The target was a bacterial DUF3368 domain-containing protein.

Target sequence: MIIISDTSPLCYLILIDCIDILPQLYGNVIITEAVYQELQAEATPEIVKKWIKNPPNWLIIETINDLSDTELDKLDQGEKEAIILAEEIKADLVILDDKIARNIANKRGLKIIGLLGILGNAAQNNLIDLSTKITELQQTSFFISPKLLNLVRKKFNLE

Starting antibody Fv, numbered sequentially along each chain: VH: QITLKESGPTLVKPTQTLTLTCTFSGFSLDTDLIGVSWIRQPPGKALEWLASINSVGDTYNNPSLKSRLTVTKDTSKNQVVLTMTNMDPVDTATYYCARELATDNGILVADIWGQGTLVTVSS VL: DIQMTQSPSSLSTSVGDRVTITCRASQDIKFALAWYQQKPGKAPKLLIYAADNLESGVASRFSGSGSGTDFTFTISSLQPEDVATYFCQQNYDEEQTFGQGTKLEIK

Backbone model:
């Protein structure tokens, strides 16, 4: 299974101490050089920078040729490179949360999943308690409206 | 690429039941964290939310309209249907359907709207 | 239910001026607020979501700010094509609530 991830889903999974669900669900996860650099940026939380300093064997870092694509110019570099790499290697899944990035990826026929979908799948596989992890996530910069939270709980049968 | 279109009668008599269909393309109402909302706007007045249905089949109605509203979906046809009972001339409005999509900020937002259909309630 | 109070109800100003419209929620909605532009005879168009995020294809002169109960929509330099009615909407809970709208005109 070929899976590519953007930066922010990884950051949040590290912050709530459940990054290890990714190899359990998907095996190897691929990031681009741009995403690798963003995980090490000055503004990135120290726990995330510490984690990426010794990346696990299941995290694969790939480089790409920077291809001009005007539709992708409105995206952050990490999102742009994730979509380009996903098309180049025919990825089975791309982890994206940005609304615009998800819409472009969908239009190009890429299969996508967001942070909340990953957490839901992990809970269905008995890897985490979703209520606990959502509570931890709400203590970060991540917000989940009551409306969206109710939808997530019902979609993954977690009432 | 993503479109929604409202269809149904443009003229309804008082006390009749209005049935409107929202037909959409470019997304599916059974696979993601999404919904469809119905919103109306009386001529020259503010937008008023009527009802919503989401990908798991939950429905939400504006409580000021009580039980006049029913929303259903037919996922195989990419359709959402609004039924509104006991129509009155004050219900004359343009009726819109809109897609609700989860954002990276953890909220649902009505990001794409249909063109709307004017429904006139008159004897 | 959550009520949204929008101010002013109408505004007339000159091309190039800074325009400010406010929206107040009856309870804390965090940043779950959107702004829409509606031109006559047209469907509403999403401009801003989550209080301050600019929708794709929307001009950079439009911006939003605020959280909790008080929100502001700004046009940094009014253009002739910005004549429209503007609505805020809360997206916090299952009952969507719109502000009453602000009709923007050019003197």
């Amino acid at each position: 299974m070929i899976i590519i991830s953007d930066t922010s889903p990884l950051c949040y999974l590290i912050l709530i101490d459940c990054i290890d669900i990714l190899p359990q669900l998907y095996g190897n996860v691929i990031i681009t050089e741009a995403v690798y650099q963003e995980l090490q940026a000055e503004a990135t939380p120290e726990i995330v920078k510490k984690w990426i300093k010794n990346p696990p064997n299941w995290l694969i870092i790939e480089t790409i040729n920077d291809l001009s694509d005007t539709e992708l110019d409105k995206l952050d570099q990490g999102e742009k490179e994730a979509i380009i790499l996903a098309e180049e290697i025919k990825a089975d899944l791309v982890i994206l949360d940005d609304k615009i990035a998800r819409n472009i990826a969908n239009k190009r026929g890429l299969k996508i999943i967001g942070l909340l979908g990953i957490l839901g799948n992990a809970a269905q596989n008995n890897l985490i308690d979703l209520s606990t992890k959502i509570t931890e996530l709400q203590q970060t910069s991540f917000f989940i409206s009551p409306k969206l939270l109710n939808l997530v709980r019902k979609k993954f049968n977690l009432e | 690429q993503i479109t929604l279109k409202e269809s149904g009668p443009t003229l309804v008599k008082p006390t009749q039941t209005l049935t409107l269909t929202c037909t959409f393309s470019g997304f599916s109402l059974d696979t993601d964290l999404i919904g469809v909302s119905w919103i109306r706007q009386p001529p020259g007045k503010a937008l008023e939310w009527l009802a919503s249905i989401n990908s798991v089949g939950d429905t939400y109605n504006n409580p000021s309209l009580k039980s006049r509203l029913t929303v259903t979906k037919d996922t195989s046809k990419n359709q959402v249907v609004l039924t509104m009972t006991n129509m009155d001339p004050v219900d004359t409005a343009t009726y819109y359907c809109a897609r609700e999509l989860a954002t990276d900020n953890g909220i649902l937002v009505a990001d794409i709207w249909g063109q709307g259909t004017l429904v006139t309630v008159s004897s | 239910d959550i009520q949204m109070t929008q101010s002013p109800s109408s505004l007339s100003t000159s091309v190039g001026d800074r325009v400010t419209i406010t929206c107040r929620a009856s309870q804390d909605i965090k940043f779950a607020l959107a702004w829409y532009q509606q031109k006559p005879g047209k469907a509403p168009k999403l401009l801003i979501y989550a209080a301050d995020n600019l929708e794709s294809g929307v001009a950079s002169r439009f911006s939003g700010s605020g959280s909790g109960t008080d929100f502001t929509f700004t046009i940094s330099s009014l253009q002739p094509e910005d004549v429209a009615t503007y609505f805020c909407q809360q997206n916090y809970d299952e009952e969507q609530t719109f502000g009453q709208g602000t009709k923007l005109e050019i003197k």

All structures and binding effects described here were predicted by computation, and none was measured in an experiment.

The first mutant carried light-chain p.Glu94Asp, shortening an acidic side chain in CDR-L3 that rested against the target's Lys147. The modelled interaction was essentially unchanged, so the starting antibody remained the working design. The aspartate only grazed Lys147, while hydrogen bonds appeared from light-chain Asn91 to that lysine and from the backbone of heavy-chain Asp30 to the target's Lys155. These may have offset the lost packing.

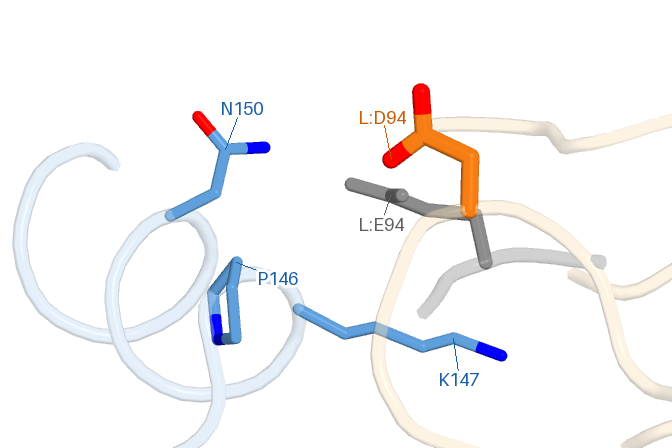
Light-chain p.Glu94Asp beside target Pro146, Lys147 and Asn150, with the old side chain in gray, the new one in orange and target residues in blue. Here and below, any dashes link polar atoms that lie close in one sampled model; a bond that most other predictions lack is treated as absent in the text.

Heavy-chain p.Asp104Glu lengthened an acidic side chain in CDR-H3. The aspartate had lain against the target's Asp97 and Asp98, close to the latter's negative charge. This mutant outperformed the starting antibody by a wide margin in silico and became the working design. Glutamate kept those contacts, including the like-charge approach, and added a hydrogen bond to the backbone of the target's Lys99. Its extra methylene probably let the carboxylate reach a partner that aspartate could not.

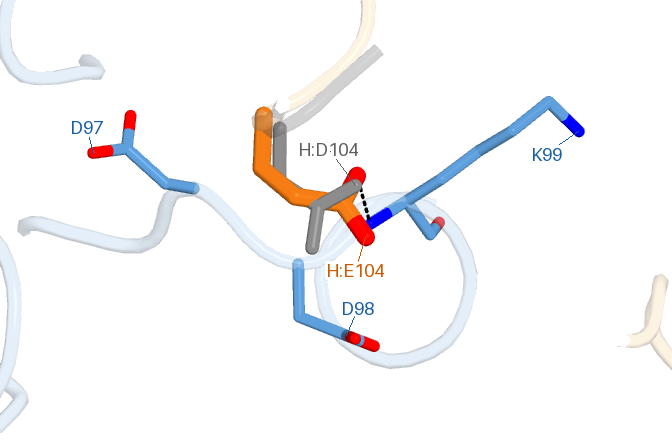
Heavy-chain p.Asp104Glu with target Asp97, Asp98 and Lys99.

In CDR-L3, light-chain p.Tyr92Phe removed the hydroxyl from a ring that leaned on the target's Phe143. Predicted binding held level, and the substitution was not kept. Phenylalanine met Phe143 as tyrosine had, suggesting that the hydroxyl contributed little.

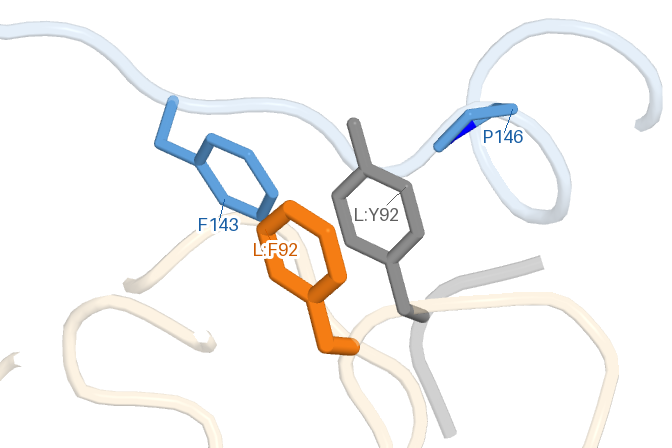
Light-chain p.Tyr92Phe near target Phe143 and Pro146.

Light-chain p.Phe31His put a smaller, more polar ring at a CDR-L1 position that also touched the target's Phe143. The modelled interaction got stronger, and histidine joined the working design. It stayed against Phe143, while the target's Lys155 gained a hydrogen bond from the backbone of heavy-chain Asp30 and packing from heavy-chain Leu33. The antibody may have settled a little differently, but the local contacts did not explain the gain.

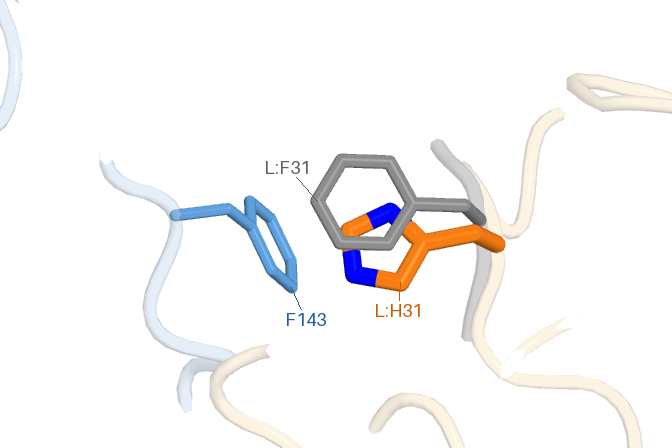
Light-chain p.Phe31His next to target Phe143.

Next came heavy-chain p.Glu104His, replacing the glutamate that lay along the target's Asp97 and Asp98 and bonded to the Lys99 backbone. In silico, the mutant fell far short of the working design, so glutamate stayed. Histidine still touched both aspartates but made no bond to Lys99. Losing that bond apparently cost much more than any relief from charge repulsion could repay.

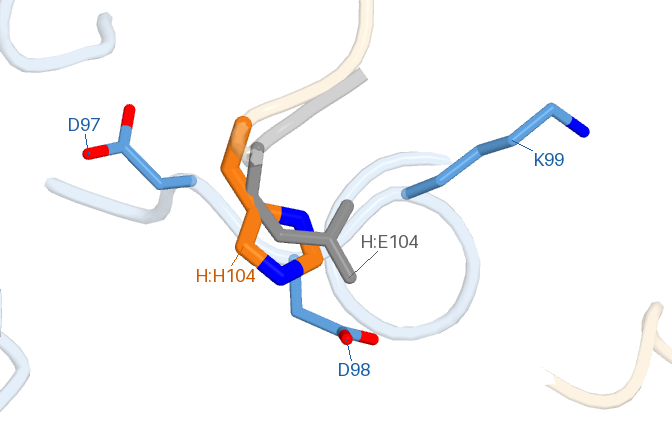
Heavy-chain p.Glu104His alongside target Asp97, Asp98 and Lys99.

Heavy-chain p.Gly106Trp swapped the smallest residue for the largest in CDR-H3, where glycine had hydrogen-bonded through its backbone to the target's Ser145. The result was a tie in silico, and glycine was retained. Tryptophan kept the backbone-to-backbone bond and reached the target's Asp97, Leu115, Leu116, Phe142 and Ile144. However, the other bond to Ser145 disappeared, as did the contacts of heavy-chain Asp30 and Leu33 with the target's Lys155. The new packing and these losses may have cancelled out.

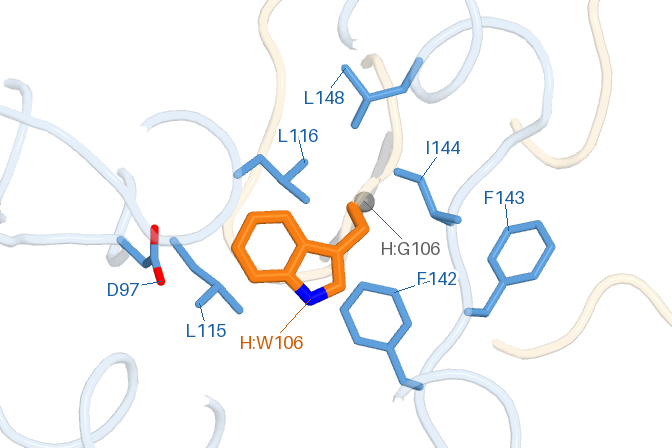
Heavy-chain p.Gly106Trp among target Asp97, Leu115, Leu116, Phe142, Phe143, Ile144 and Leu148.

In CDR-H2, heavy-chain p.Tyr60Phe took the hydroxyl off a tyrosine that sat against the target's Lys147. The modelled interaction hardly moved, leaving the working design as it was. Phenylalanine had no lasting contact with the target, so the tyrosine's contact was probably worth little.

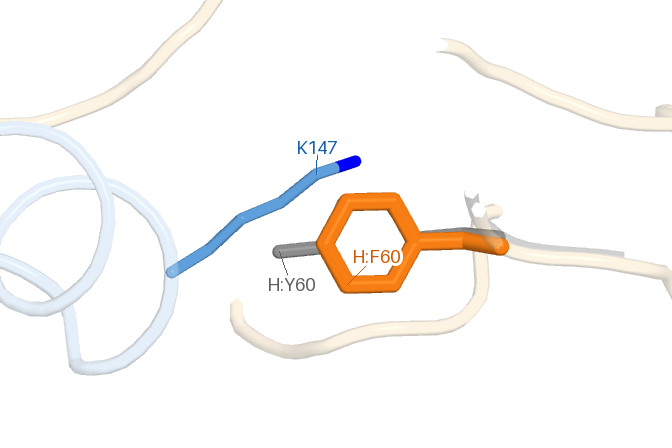
Heavy-chain p.Tyr60Phe and target Lys147.

The next mutant combined heavy-chain p.Thr31Asp in CDR-H1, heavy-chain p.Leu101Val in CDR-H3 and light-chain p.Lys30Tyr in CDR-L1. On the target, the threonine had brushed Lys155, the leucine had pressed against Lys99 and the lysine had rested on Phe143. Together the substitutions strengthened the modelled interaction, and all three were carried forward.

Each new residue kept its predecessor's contact. Elsewhere, heavy-chain Asp32 gained a salt bridge to the target's Arg102, heavy-chain Arg99 a hydrogen bond to the target's Asn103, and heavy-chain Thr103 packing against the target's Lys99. An aromatic neighbor may have suited Phe143, and an added negative charge may have suited the lysine-rich surface nearby, but no single substitution could be given the credit.

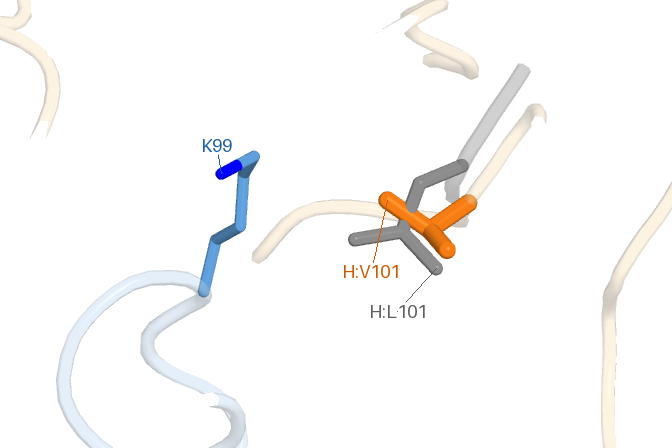
Heavy-chain p.Leu101Val beside target Lys99.

Light-chain p.Tyr30Met then exchanged the ring lying on the target's Phe143 for a flexible, nonpolar chain. It underperformed the working design in silico and was dropped. Methionine still touched Phe143, and heavy-chain Asp58 gained a hydrogen bond to the target's Asn150. Meanwhile, heavy-chain Asp30 lost its bond to the target's Lys155, and light-chain Asn91 its packing against the target's Lys147. A flat ring plausibly matched Phe143 better than methionine did, though this did not establish how much tyrosine had added over the original lysine.

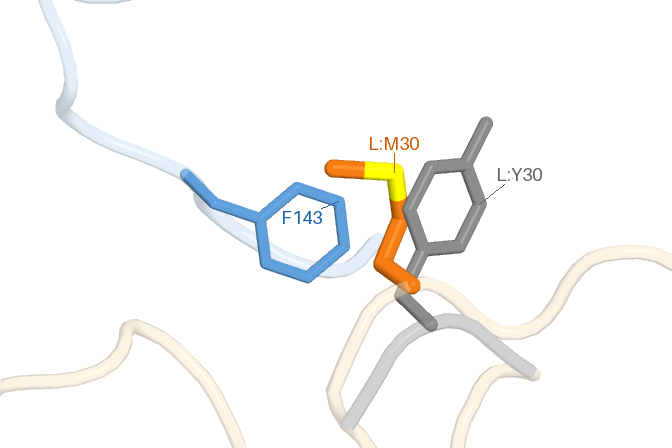
Light-chain p.Tyr30Met with target Phe143.

Heavy-chain p.Glu104Arg reversed the charge beside the target's Asp97 and Asp98, where glutamate now hydrogen-bonded to the backbones of both Asp97 and Lys99. The modelled interaction got weaker, and the working design kept glutamate. Arginine preserved the packing and the Asp97 bond and formed salt bridges with the target's Asp76, Glu79 and Asp98, yet it lost the bond to Lys99. Of the residues tried here, only glutamate made that bond, which seemed to matter more than complementing the surrounding charge.

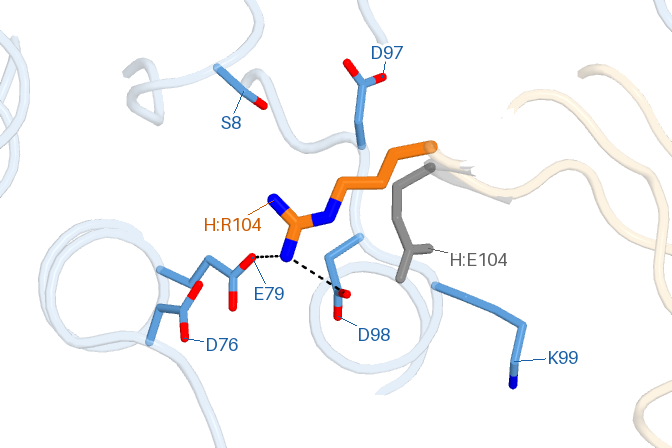
Heavy-chain p.Glu104Arg amid target Ser8, Asp76, Glu79, Asp97, Asp98 and Lys99.

With heavy-chain p.Ile107Val, a CDR-H3 side chain touching the target's Phe143 became one carbon smaller. The mutant performed on a par with the working design in silico and was not adopted. Valine still reached Phe143, so the extra carbon appeared dispensable.

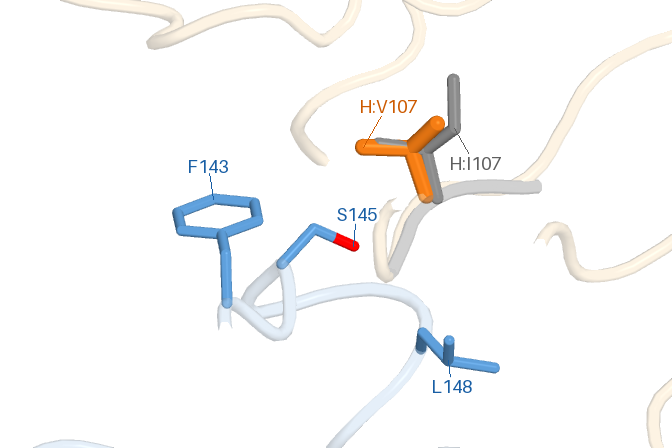
Heavy-chain p.Ile107Val near target Phe143, Ser145 and Leu148.

Light-chain p.Tyr92Ile put a branched aliphatic side chain in place of the CDR-L3 ring, which at this stage contacted the target's Phe143 and Pro146. There was no appreciable change in predicted binding, and tyrosine remained. Isoleucine held both contacts. Light-chain Asp93 also met Pro146 and heavy-chain Asp58 bonded to the target's Asn150, while light-chain Asn91 lost its packing against the target's Lys147. Taken with the earlier phenylalanine mutant, this suggested that nonpolar bulk was enough here, with or without a ring.

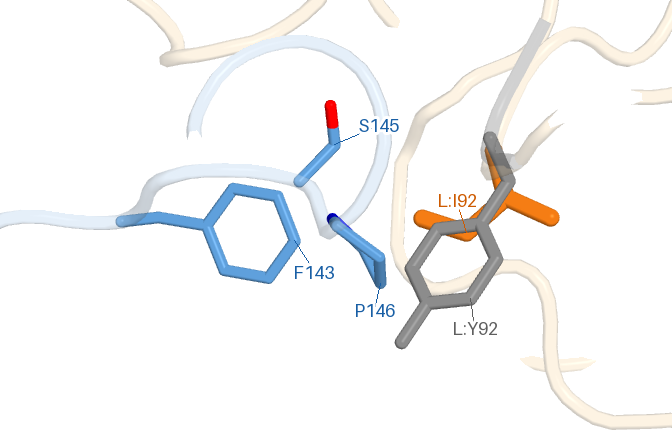
Light-chain p.Tyr92Ile alongside target Phe143, Ser145 and Pro146.

Heavy-chain p.Gly35Leu added a side chain in CDR-H1, where glycine had made no consistent contact with the target. This mutant outperformed the working design in silico and replaced it. The leucine settled against the target's Leu151, and heavy-chain Asp32 gained packing against the target's Ile113 and hydrogen bonds with its Arg102 and Gly114. In exchange, heavy-chain Asp30, Leu33 and Val56 lost contacts with the target's Lys155, Leu148 and Leu151, respectively. Filling space beside a hydrophobic helix residue likely helped, perhaps together with the closer engagement of Asp32.

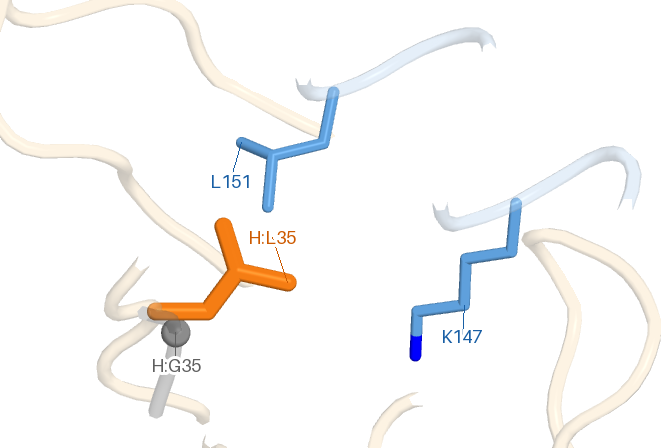
Heavy-chain p.Gly35Leu with target Lys147 and Leu151.

Another mutant brought together heavy-chain p.Asp31Ala, heavy-chain p.Gly106Val and, in the framework, light-chain p.Tyr49Trp. On the target, the aspartate had skimmed Asn106 and Lys155, the glycine had bonded to the Ser145 backbone, and the tyrosine had lain against Lys99. The modelled interaction became much weaker, and none of the substitutions was kept.

Alanine still grazed Lys155, and tryptophan still met Lys99. Valine retained the backbone bond and added contacts with the target's Leu116, Phe142, Phe143, Ile144 and Leu148. However, heavy-chain Val101 came away from the target's Lys99, and light-chain Ser56 from its Ile100. Crowding by tryptophan, loop strain from the branched valine or the loss of a negative charge could each have contributed, and this mutant could not separate them.

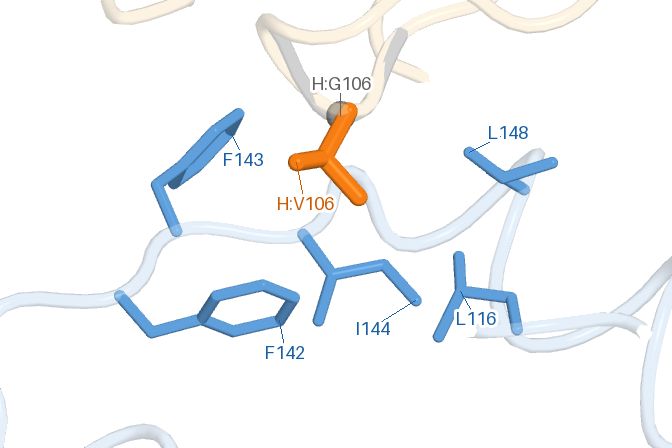
Heavy-chain p.Gly106Val among target Leu116, Phe142, Phe143, Ile144 and Leu148.

Heavy-chain p.Thr103Pro introduced a ring into the CDR-H3 backbone, where threonine had touched the target's Lys99. The mutant underperformed in silico, so threonine stayed. Proline kept that contact, but heavy-chain Val101 lost its own with Lys99, and heavy-chain Asp111 lost a hydrogen bond to the target's Asn103. Proline restricts backbone angles and lacks an amide hydrogen, so it may have shifted other residues in the loop away from their partners.

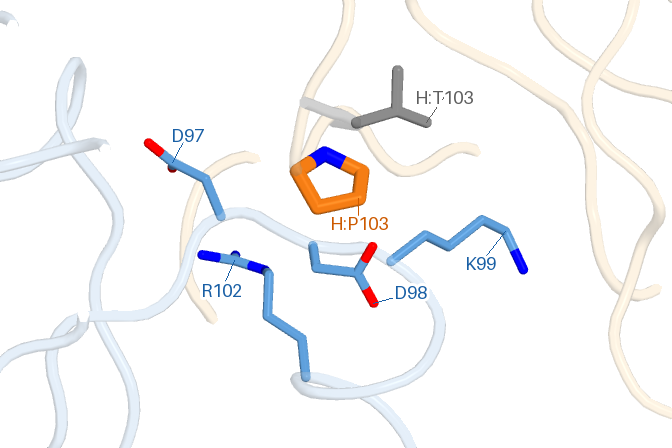
Heavy-chain p.Thr103Pro beside target Asp97, Asp98, Lys99 and Arg102.

The best design overall carried heavy-chain p.Thr31Asp, p.Gly35Leu, p.Leu101Val and p.Asp104Glu, with light-chain p.Lys30Tyr and p.Phe31His. It far outperformed the starting antibody in silico, and its interface was predicted with confidence.

Its sequence: VH: QITLKESGPTLVKPTQTLTLTCTFSGFSLDDDLILVSWIRQPPGKALEWLASINSVGDTYNNPSLKSRLTVTKDTSKNQVVLTMTNMDPVDTATYYCAREVATENGILVADIWGQGTLVTVSS VL: DIQMTQSPSSLSTSVGDRVTITCRASQDIYHALAWYQQKPGKAPKLLIYAADNLESGVASRFSGSGSGTDFTFTISSLQPEDVATYFCQQNYDEEQTFGQGTKLEIK

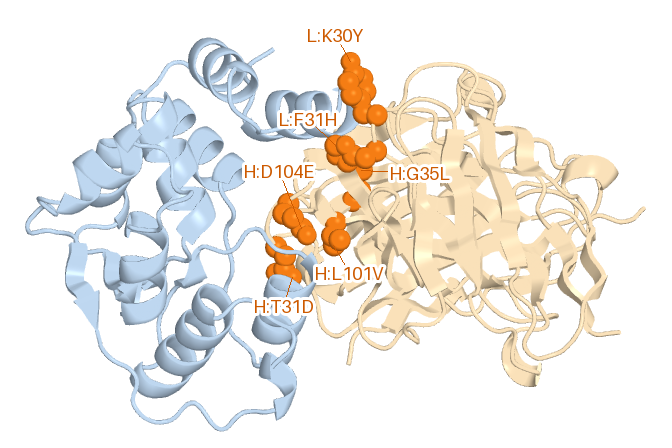
The whole final complex, with the target in pale blue, the antibody in pale orange and side chains that differ from the start as orange spheres.

Against this target, the predictions favored a CDR-H3 that hydrogen-bonded to the target's backbone, above all through glutamate at heavy-chain 104, with heavy-chain Gly106 also bonding to the target's Ser145. Acidic side chains met the target's positive charges: heavy-chain Asp32 at Arg102, heavy-chain Glu100 at Lys147, and heavy-chain Asp111 and light-chain Glu55 at Lys99, though none was tested by substitution. Nonpolar residues covered the target's helix around Leu148 and Leu151, where leucine was preferred to glycine at heavy-chain 35. Around the target's Phe143, the predictions favored tyrosine over methionine at light-chain 30 and histidine over phenylalanine at light-chain 31, while light-chain 92 and heavy-chain 107 accepted the other hydrophobic residues tried.

The predictions argued against histidine, arginine or the shorter aspartate at heavy-chain 104, proline at heavy-chain 103, and the combination of heavy-chain Ala31 and Val106 with light-chain Trp49. Extra contacts from a larger residue at heavy-chain 106 brought no predicted gain in the mutants tried. The favored designs preserved the packing around the target's Lys99 and the hydrogen bond to its backbone.